# Editing a minibinder against a DUF669 domain-containing protein

This site on a DUF669 domain-containing protein from the PVC group is chemically mixed, with threonine-bearing strands, acidic loops and a partly nonpolar C-terminal tail. A binder must cover the nonpolar parts while finding partners for any polar groups it shields from water. Here a 90-residue, three-helix minibinder is edited, and each candidate is compared with the reference, the best design so far. All structures and changes in binding are computed, and none is confirmed by measurement.

Target sequence: MTEKNTEAFGWDDPIEKGAEFMLLPEGTATFEVLKIERARKEMGKLGTCNVALLSLLVTSDETGESATFVENLPLHRKTQFKLFQFFSSIGMRQHGNDEPFVPNWGKVVGTTGACKIGIREWKGKDGEPHKSNEVVKYLDPPTEADVQNLSF

Starting binder sequence: DDDDEELSPKTVRRILRKLKKRFRRLQKLIKKKKLKKARKELRKLLKKIRKFIRKLARSSNLGITKKKRRKNVHVILKKFNKLHQAINSN

Co-folded model of the target and the binder:
């Protein structure tokens, strides 16, 4: 039973690297939406556009380890398929309903879903190679048939 | 208790039974329009689900494939999202 503040620790407790610095292995994972922020950012070839900044708590299906991802979801016609995937993954789009959709952005926090994650390499300002996680795609939830046929 | 030990099949069944009870209690709260309490219970349910997911990923010898474990977890999350949506539709 967690009756105490497990996010705080004492002077004799070991200091751990923490989830923020953990690189999760590629593969399937689950996520919880912790925060969504509106921003306007320069997005390379897309130009300056509105961006949804998602903070996700991601848990690897392979290891059970967690990390926080910050994912950019530009509101741009060339990339809106990623938004479509995301809203489907959290159940705000129904399977088979491809009609245009105006999402309820205010109700996104606290939703969950499944995704496929990867590792991206890039060079920082220091010229050194860096690795970070990324969401490769958001996965549709199980079908209603899958729900009916499932047993643990 | 977090990530300490591998789960046994018996323990998995016990946890799933407790999760089902929490889902039913939450559905009753939503039906009765006790939404403040429902939101509180929804947050507690999510913490329990995350703990279960973490322990399940670290367990072996459960008698089911990793693919089936993942599918089962995804079903639990889908059911969670339906409750989240029901609360936010009121």
């Amino acid at each position: 039973m967690t009756e105490k503040n497990t996010e705080a620790f004492g002077w004799d407790d070991p200091i751990e690297k923490g989830a923020e610095f953990m690189l999760l292995p590629e593969g399937t994972a689950t996520f919880e939406v912790l925060k969504i922020e509106r921003a306007r950012k320069e997005m390379g070839k897309l130009g300056t556009c509105n961006v949804a900044l998602l903070s996700l708590l991601v848990t690897s299906d392979e290891t059970g380890e967690s990390a926080t991802f910050v994912e950019n979801l530009p509101l741009h016609r060339k990339t809106q398929f990623k938004l479509f995937q995301f809203f489907s993954s959290i159940g705000m789009r129904q399977h088979g309903n491809d009609e245009p959709f105006v999402p309820n952005w205010g109700k996104v926090v606290g939703t969950t879903g499944a995704c496929k994650i990867g590792i991206r390499e890039w060079k920082g300002k220091d010229g050194e190679p860096h690795k970070s996680n990324e969401v490769v795609k958001y996965l549709d939830p199980p079908t209603e048939a899958d729900v009916q046929n499932l047993s643990f | 208790d977090d990530d300490d030990e591998e789960l046994s099949p018996k323990t998995v069944r016990r946890i799933l039974r407790k999760l089902k009870k929490r889902f039913r209690r939450l559905q009753k709260l939503i039906k009765k329009k006790k939404l403040k309490k429902a939101r509180k219970e929804l947050r507690k349910l999510l913490k329990k689900i995350r703990k279960f997911i973490r322990k399940l990923a670290r367990s072996s010898n459960l008698g089911i494939t990793k693919k089936k474990r993942r599918k089962n977890v995804h079903v639990i999350l889908k059911k969670f999202n339906k409750l989240h949506q029901a609360i936010n539709s009121n």

## Candidate 1: Asp1Ala/Leu46Glu/Ile53Asn

Binder Asp1 has no steady contact. In helix 2, Leu46 rests on target Glu32 and Thr112, and Ile53 grazes target Thr30 and Thr59. The predicted effect on binding is strongly unfavorable. The variant cannot be placed reliably on the target. A carboxylate beside target Glu32 may be repelled, and losing nonpolar side chains may destabilize the binder, but the causes cannot be separated.

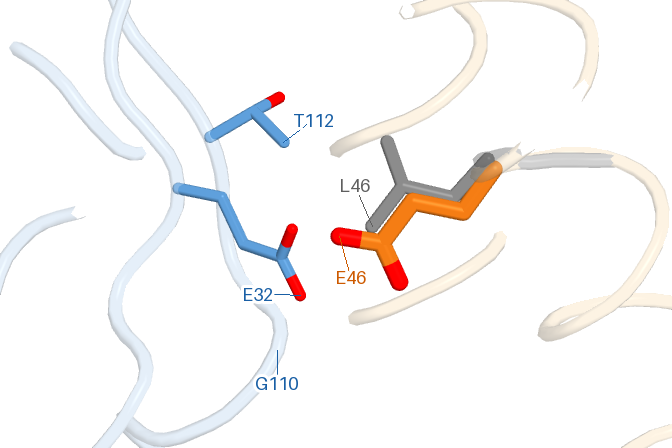
Leu46Glu is laid onto the earlier pose near target Glu32 and Thr112, with the old side chain gray, the new one orange and target residues blue. The close-ups each come from a single predicted structure, whose polar contacts are dashed; the description keeps to bonds found in a majority of the models.

## Candidate 2: Leu56Tyr

Binder Leu56, in helix 2, has no lasting contact with the target. Leu56Tyr is likely a setback. The tyrosine finds no partner either. Elsewhere, binder Phe23 reaches target Phe152 and binder His74 hydrogen-bonds to target Asp61, while binder Arg39 approaches the like-charged target Lys107. Any cost is probably indirect.

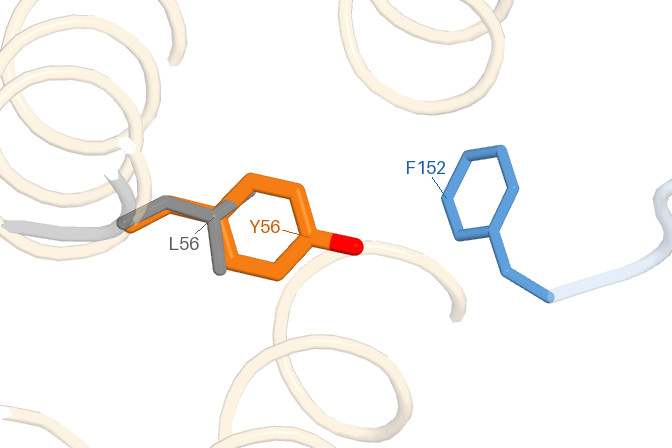
Leu56Tyr is shown with target Phe152.

## Candidate 3: Leu16Val/Asn72Asp/Asn81Lys

Binder Leu16, in helix 1, touches target Phe152. In helix 3, Asn72 touches target Leu150 and Phe152, while Asn81 hydrogen-bonds to the target's Ile90 backbone and to both backbone and side chain of Thr112. Together the edits decrease predicted affinity. The binder docks differently, with Val16 and Asp72 out of contact and Lys81 bonding to target Gln94. Lysine probably cannot reproduce the short amide's bonds, though the other edits may contribute.

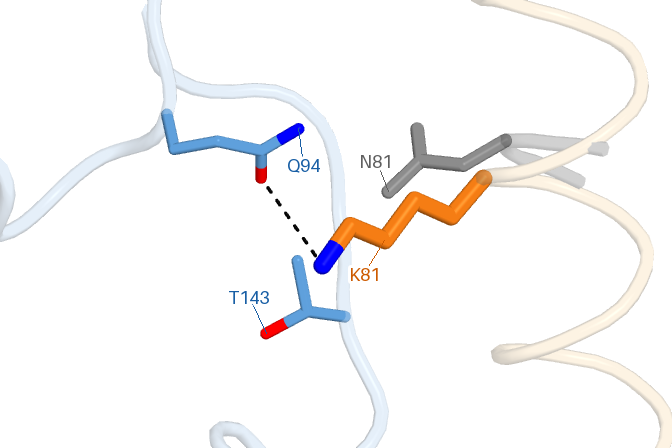
Asn81Lys is shown near target Gln94 and Thr143, with the old binder laid onto the new pose.

## Candidate 4: Arg70Phe/Lys78Tyr/Asn88Glu

Along binder helix 3, Arg70 touches target Asp61, and Asn88 touches target Lys107. Lys78 lies on target Pro141 and Pro142, hydrogen-bonds to the latter's backbone and pairs with target Glu144. The variant is predicted to associate more readily than the reference, and replaces it.

Phe70 extends onto target Thr28, Ala114 and Leu139. Tyr78 gives up the polar bonds but keeps the prolines and adds target Val147, while Glu88 uses its backbone to bond to target Lys107. Binder Lys82 also loses its salt bridge to target Glu144. Aromatic rings covering nonpolar surface plausibly outweigh exposed ion pairs, but no edit can take individual credit.

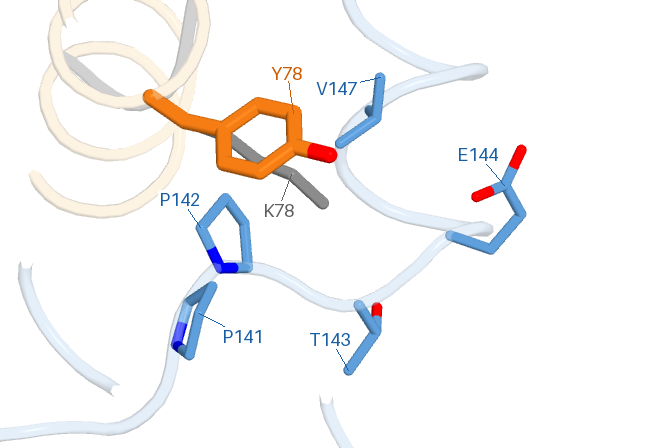
Lys78Tyr is shown with target Pro141, Pro142, Glu144 and Val147.

## Candidate 5: Arg50Phe

Binder Arg50, in helix 2, leans on target Leu57 and in this reference lacks its original salt bridge to target Glu32. Compared with the reference, Arg50Phe shows a predicted gain in affinity, and it becomes the new reference. The ring lies across target Thr30, Phe31, Glu32 and Thr112. Threonine methyl groups and the carbon stem of glutamate offer nonpolar surface, which probably suits a flat ring better than a flexible, charged chain.

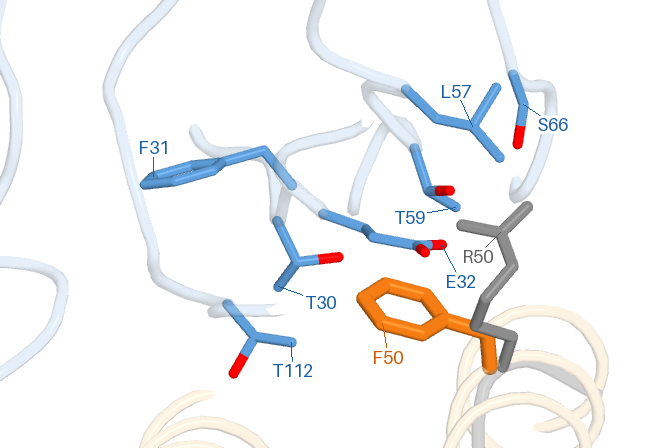
Arg50Phe is shown with target Thr30, Phe31, Glu32, Leu57 and Thr112.

## Candidate 6: Ser89Asp

Binder Ser89, at the end of helix 3, only brushes target Lys107. With Ser89Asp included, the binder is expected to track the reference closely, so the edit is not kept. Asp89 forms a salt bridge with that lysine, while binder Phe50 loses target Thr30 and binder Gln85 loses its bond to target Gly91. An exposed ion pair may barely repay the water it displaces.

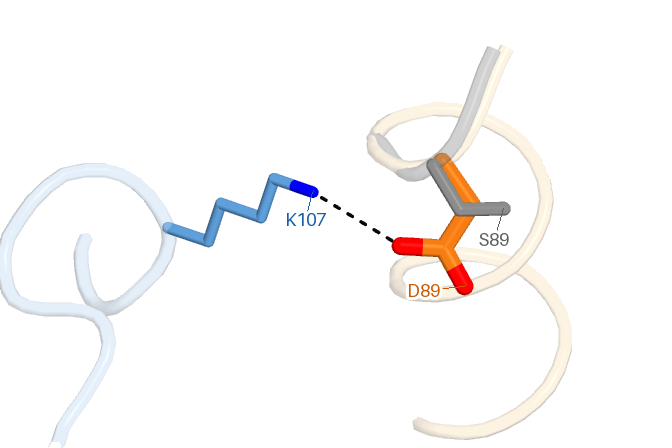
Ser89Asp is shown with target Lys107.

## Candidate 7: Asn72Ile/His74Gln/Lys79Val

In binder helix 3, Asn72 touches target Leu150 and Lys79 touches target Phe152. His74 sits against target Ala114, Pro141 and Pro142 and bonds to the backbone of target Asp140. The edits have essentially no predicted effect on binding and are set aside. Ile72 keeps its partner, Gln74 keeps the hydrogen bond, and Val79 loses contact. The replacements seem to preserve what matters.

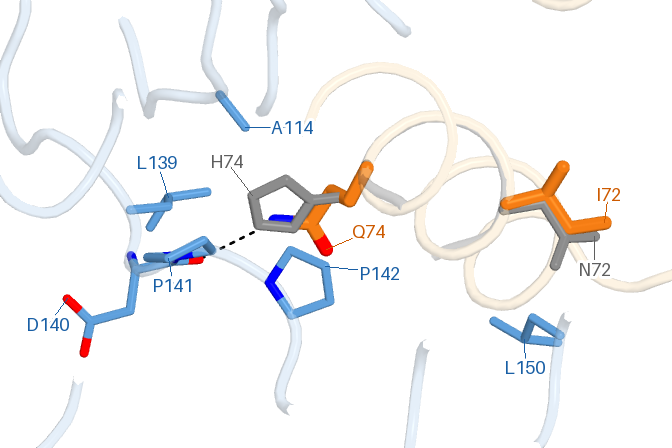
His74Gln and Asn72Ile are shown with target Ala114, Asp140, Pro142 and Leu150.

## Candidate 8: Lys79Val/Gln85Phe/Ser89Asp

Binder Lys79 touches target Phe152, binder Gln85 bonds to the backbone of target Gly91, and binder Ser89 skims target Lys107. The combination is likely a wash, and the reference stands. Val79 loses contact, Asp89 again forms its salt bridge, and Phe85 spreads over target Ile90, Gly91, Met92, Lys107 and Thr111. The new packing may only offset lost hydrogen bonds, including that of binder Glu88.

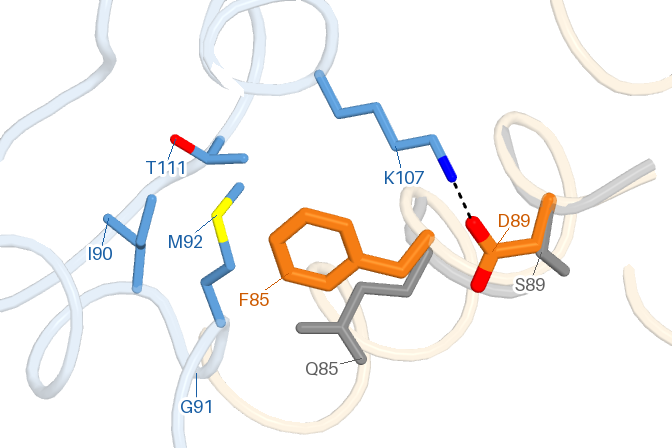
Gln85Phe and Ser89Asp are shown with target Ile90, Gly91, Met92, Lys107 and Thr111.

## Candidate 9: Lys20Val/Leu46Lys/Phe50Trp

Binder Lys20 touches target Phe152, binder Leu46 touches target Glu32, and binder Phe50 covers target Thr30, Phe31, Glu32 and Thr112. These edits decrease the binder's predicted affinity. Val20 loses contact, yet Lys46 gains a salt bridge to target Glu32 and Trp50 keeps the phenylalanine's partners. The contacts do not readily explain the decline.

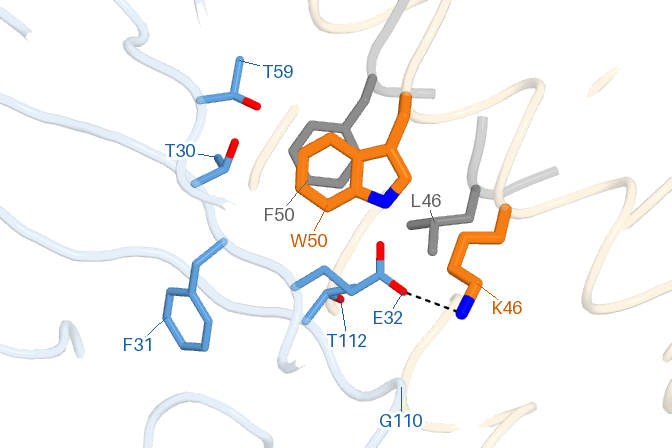
Phe50Trp and Leu46Lys are shown with target Thr30, Phe31, Glu32 and Thr112.

## Candidate 10: Asn72Ile

Binder Asn72, which rests on target Leu150, is now edited alone. The variant is predicted to associate about as readily as the reference and is not adopted. Ile72 meets the same leucine, suggesting that this contact is too peripheral to reward a more hydrophobic side chain.

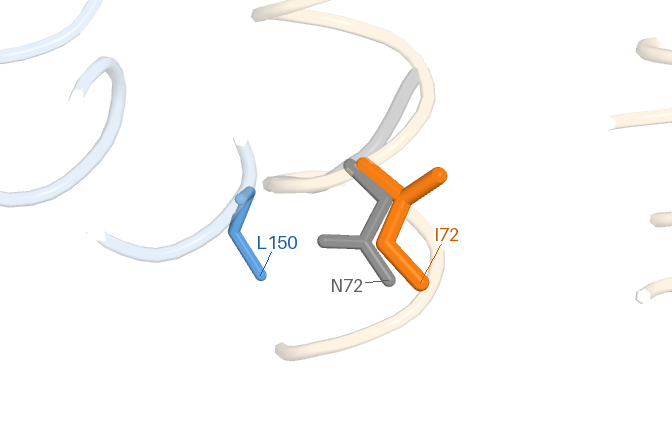
Asn72Ile is shown with target Leu150.

## Candidate 11: His74Gln

Binder His74 lies against target Ala114, Pro141 and Pro142 and bonds to the backbone of target Asp140. Compared with the reference, His74Gln shows no appreciable change in predicted affinity, so histidine stays. Gln74 loses target Pro141 but retains the rest. An amide of similar reach apparently serves as well as the imidazole.

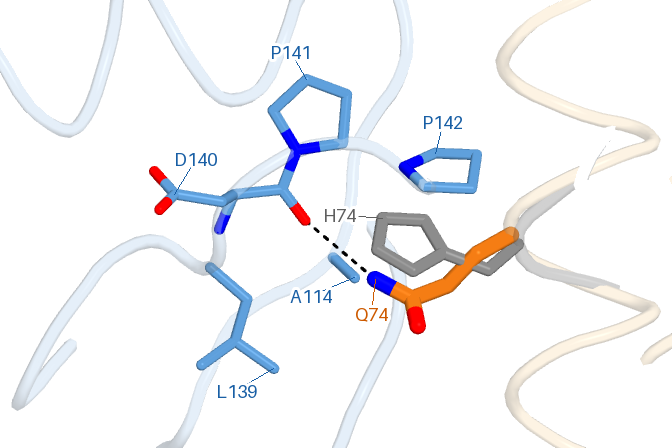
His74Gln is shown with target Ala114, Asp140, Pro141 and Pro142.

## Candidate 12: Leu19Val/Ala57Val/Gln85Arg

Binder Leu19 touches target Phe152, binder Ala57 skims the target from Ser60 to Gly64, and binder Gln85 bonds to target Gly91. With these edits, the binder is expected to perform much like the reference, which is retained. Val57 settles against target Asp61, Thr63 and Gly64, while Arg85 loses the hydrogen bond. Binder Val19 and Leu16 both part from target Phe152. Small gains and losses may cancel.

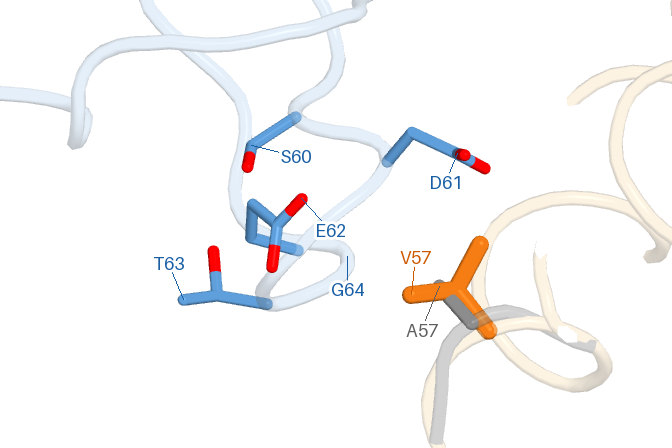
Ala57Val is shown with the target stretch from Ser60 to Gly64.

## Candidate 13: Ile53Lys/Arg54Glu/Arg58Pro

In binder helix 2, Ile53 grazes target Thr30 and Thr59, Arg54 grazes target Thr59, Gly64 and Ser66, and Arg58 bonds to the backbone of target Gly64. The predicted effect is strongly unfavorable. Lys53 gains hydrogen bonds to both threonines and a salt bridge to target Asp61, but Glu54 and Pro58 hardly reach the target. Binder Phe50 loses target Thr30, Phe31 and Thr112. Lysine may wedge the surfaces apart, glutamate may be repelled by the acidic loop, or proline may distort the helix.

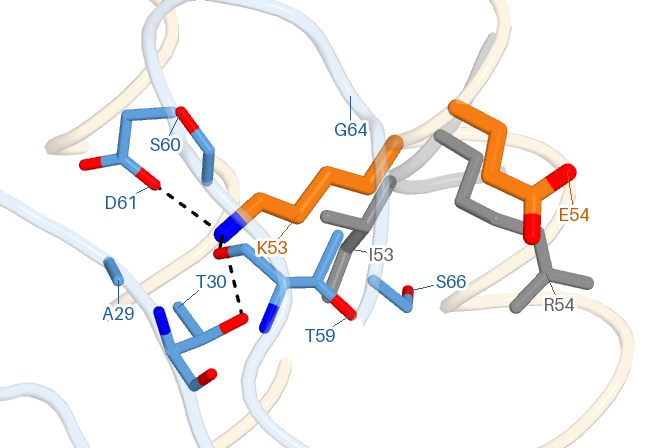
Ile53Lys and Arg54Glu are shown with target Thr30, Thr59, Asp61 and Gly64.

## Candidate 14: Lys71Gln/Ile76Met/Asn81His

Binder Lys71 pairs with target Asp146, binder Ile76 touches target Phe152, and binder Asn81 bonds to target Ile90 and Thr112. The combination is likely a major setback. Gln71 loses the salt bridge, Met76 keeps its partner, and His81 retains only the Thr112 backbone bond from the original network. Binder Leu77 and Phe80 both lose their packing on target Thr112, suggesting that the bulkier histidine lifts helix 3, although that edit is not isolated.

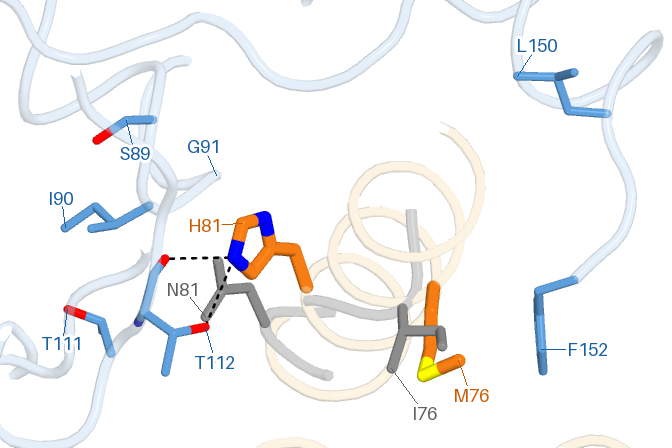
Asn81His and Ile76Met are shown with target Ile90, Gly91, Thr112 and Phe152.

## Candidate 15: Phe50Met/Arg54Met/Asn81Phe

Binder Phe50 covers the patch around target Phe31, binder Arg54 skims target Thr59, Gly64 and Ser66, and binder Asn81 bonds to target Ile90 and Thr112. The edits sharply decrease predicted affinity. In an altered pose, Met50 moves to target Gly64, Met54 has no partner, and Phe81 lies on target Thr30, Glu32, Thr59 and Thr112. Losing both the ring at position 50 and the amide at 81 probably leaves little to hold the original orientation.

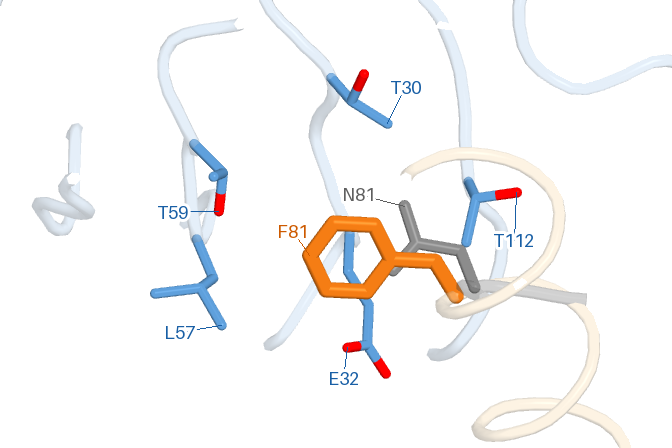
Asn81Phe is shown near target Thr30, Glu32, Thr59 and Thr112, with the old binder laid onto the new pose.

## Candidate 16: Arg24Lys

Binder Arg24, in helix 1, makes no persistent contact with the target. The variant is predicted to associate about as readily as the reference and is not carried forward. Lys24 also stays clear of the target, and conserving charge away from the interface presumably disturbs little.

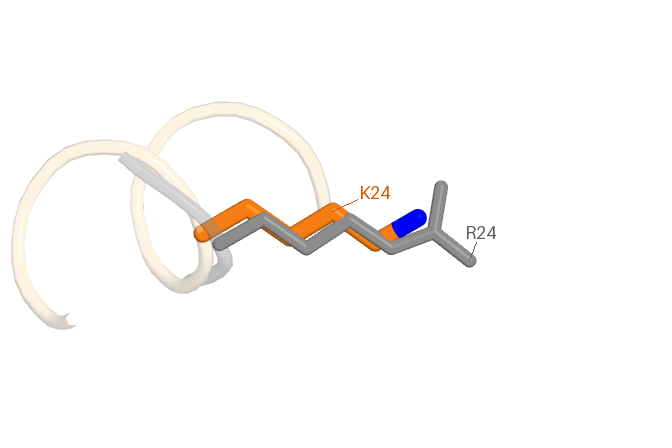
Arg24Lys is shown with no target residue close enough to draw.

## Candidate 17: Leu77Met

Binder Leu77, in helix 3, nestles against target Thr30, Thr112 and Gly113, and its backbone bonds to that Thr112. Compared with the reference, Leu77Met shows a predicted loss of affinity. Met77 keeps the threonines and the bond but loses target Gly113, while binder Phe50 slips off target Thr30, Phe31 and Thr112. Leucine's branched shape probably fits this spot and supports the neighboring ring better than a longer, flexible chain.

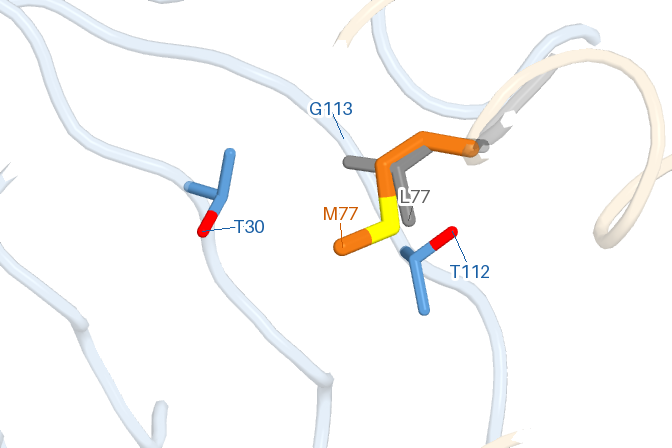
Leu77Met is shown with target Thr30, Thr112 and Gly113.

## Candidate 18: Phe80His/His84Tyr/Gln85Phe

Binder Phe80 rests on target Thr112, binder His84 on target Gly110 and Thr111, and binder Gln85 bonds to target Gly91. With these edits, the binder is expected to underperform the reference by a wide margin. No dependable pose emerges. Because Phe85 is tolerated in candidate 8, suspicion falls on the more polar His80, the larger Tyr84, or crowding between Tyr84 and Phe85.

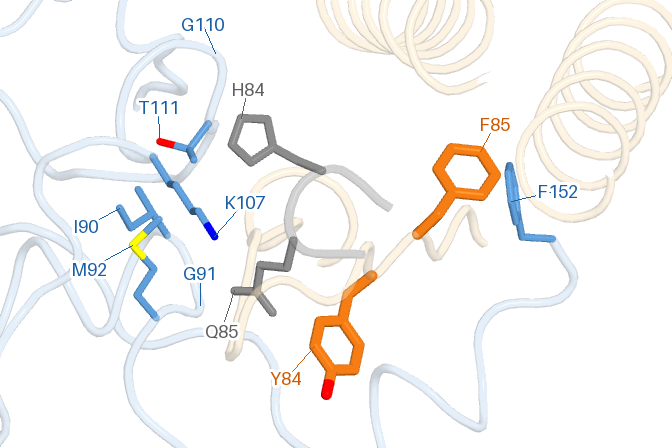
His84Tyr and Gln85Phe are laid onto the earlier pose near target Gly91, Lys107, Gly110 and Thr111.

## The final design

The best design is candidate 5, which carries Arg50Phe/Arg70Phe/Lys78Tyr/Asn88Glu. It is predicted to bind far better than the starting binder, and its interface is modelled with confidence.

Final binder sequence: DDDDEELSPKTVRRILRKLKKRFRRLQKLIKKKKLKKARKELRKLLKKIFKFIRKLARSSNLGITKKKRFKNVHVILYKFNKLHQAIESN

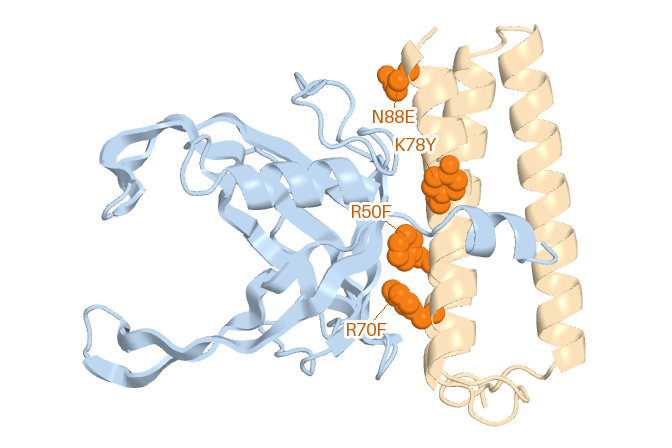
The final complex shows the target in pale blue, the binder in pale orange and the side chains that differ from the start as orange spheres.

## What this target wants from a binder

The predictions favor close packing on the target strands around Thr30 and Thr112. The clearest evidence, from single edits, supports binder Phe50 over arginine and binder Leu77 over methionine. Binder Asn81 supplies a compact amide for target Ile90 and Thr112, and every candidate replacing it fares worse, though always alongside other edits. Grouped edits likewise suggest keeping binder Leu46, Ile53, Phe80 and His84.

Aromatic rings at binder positions 70 and 78, covering target Ala114, Leu139 and the Pro141–Pro142 segment, are favored as a set with Glu88. Position 74 accepts histidine or glutamine, either of which bonds to the target's Asp140 backbone. Binder positions 72, 79, 85 and 89 tolerate change without predicted gain.

The predictions discourage bulk at position 81, a tyrosine at 56, and combinations that put charged or polar groups at 46 and 53. An added salt bridge offers no evident advantage here, least of all when the packing of binder Phe50 is lost with it.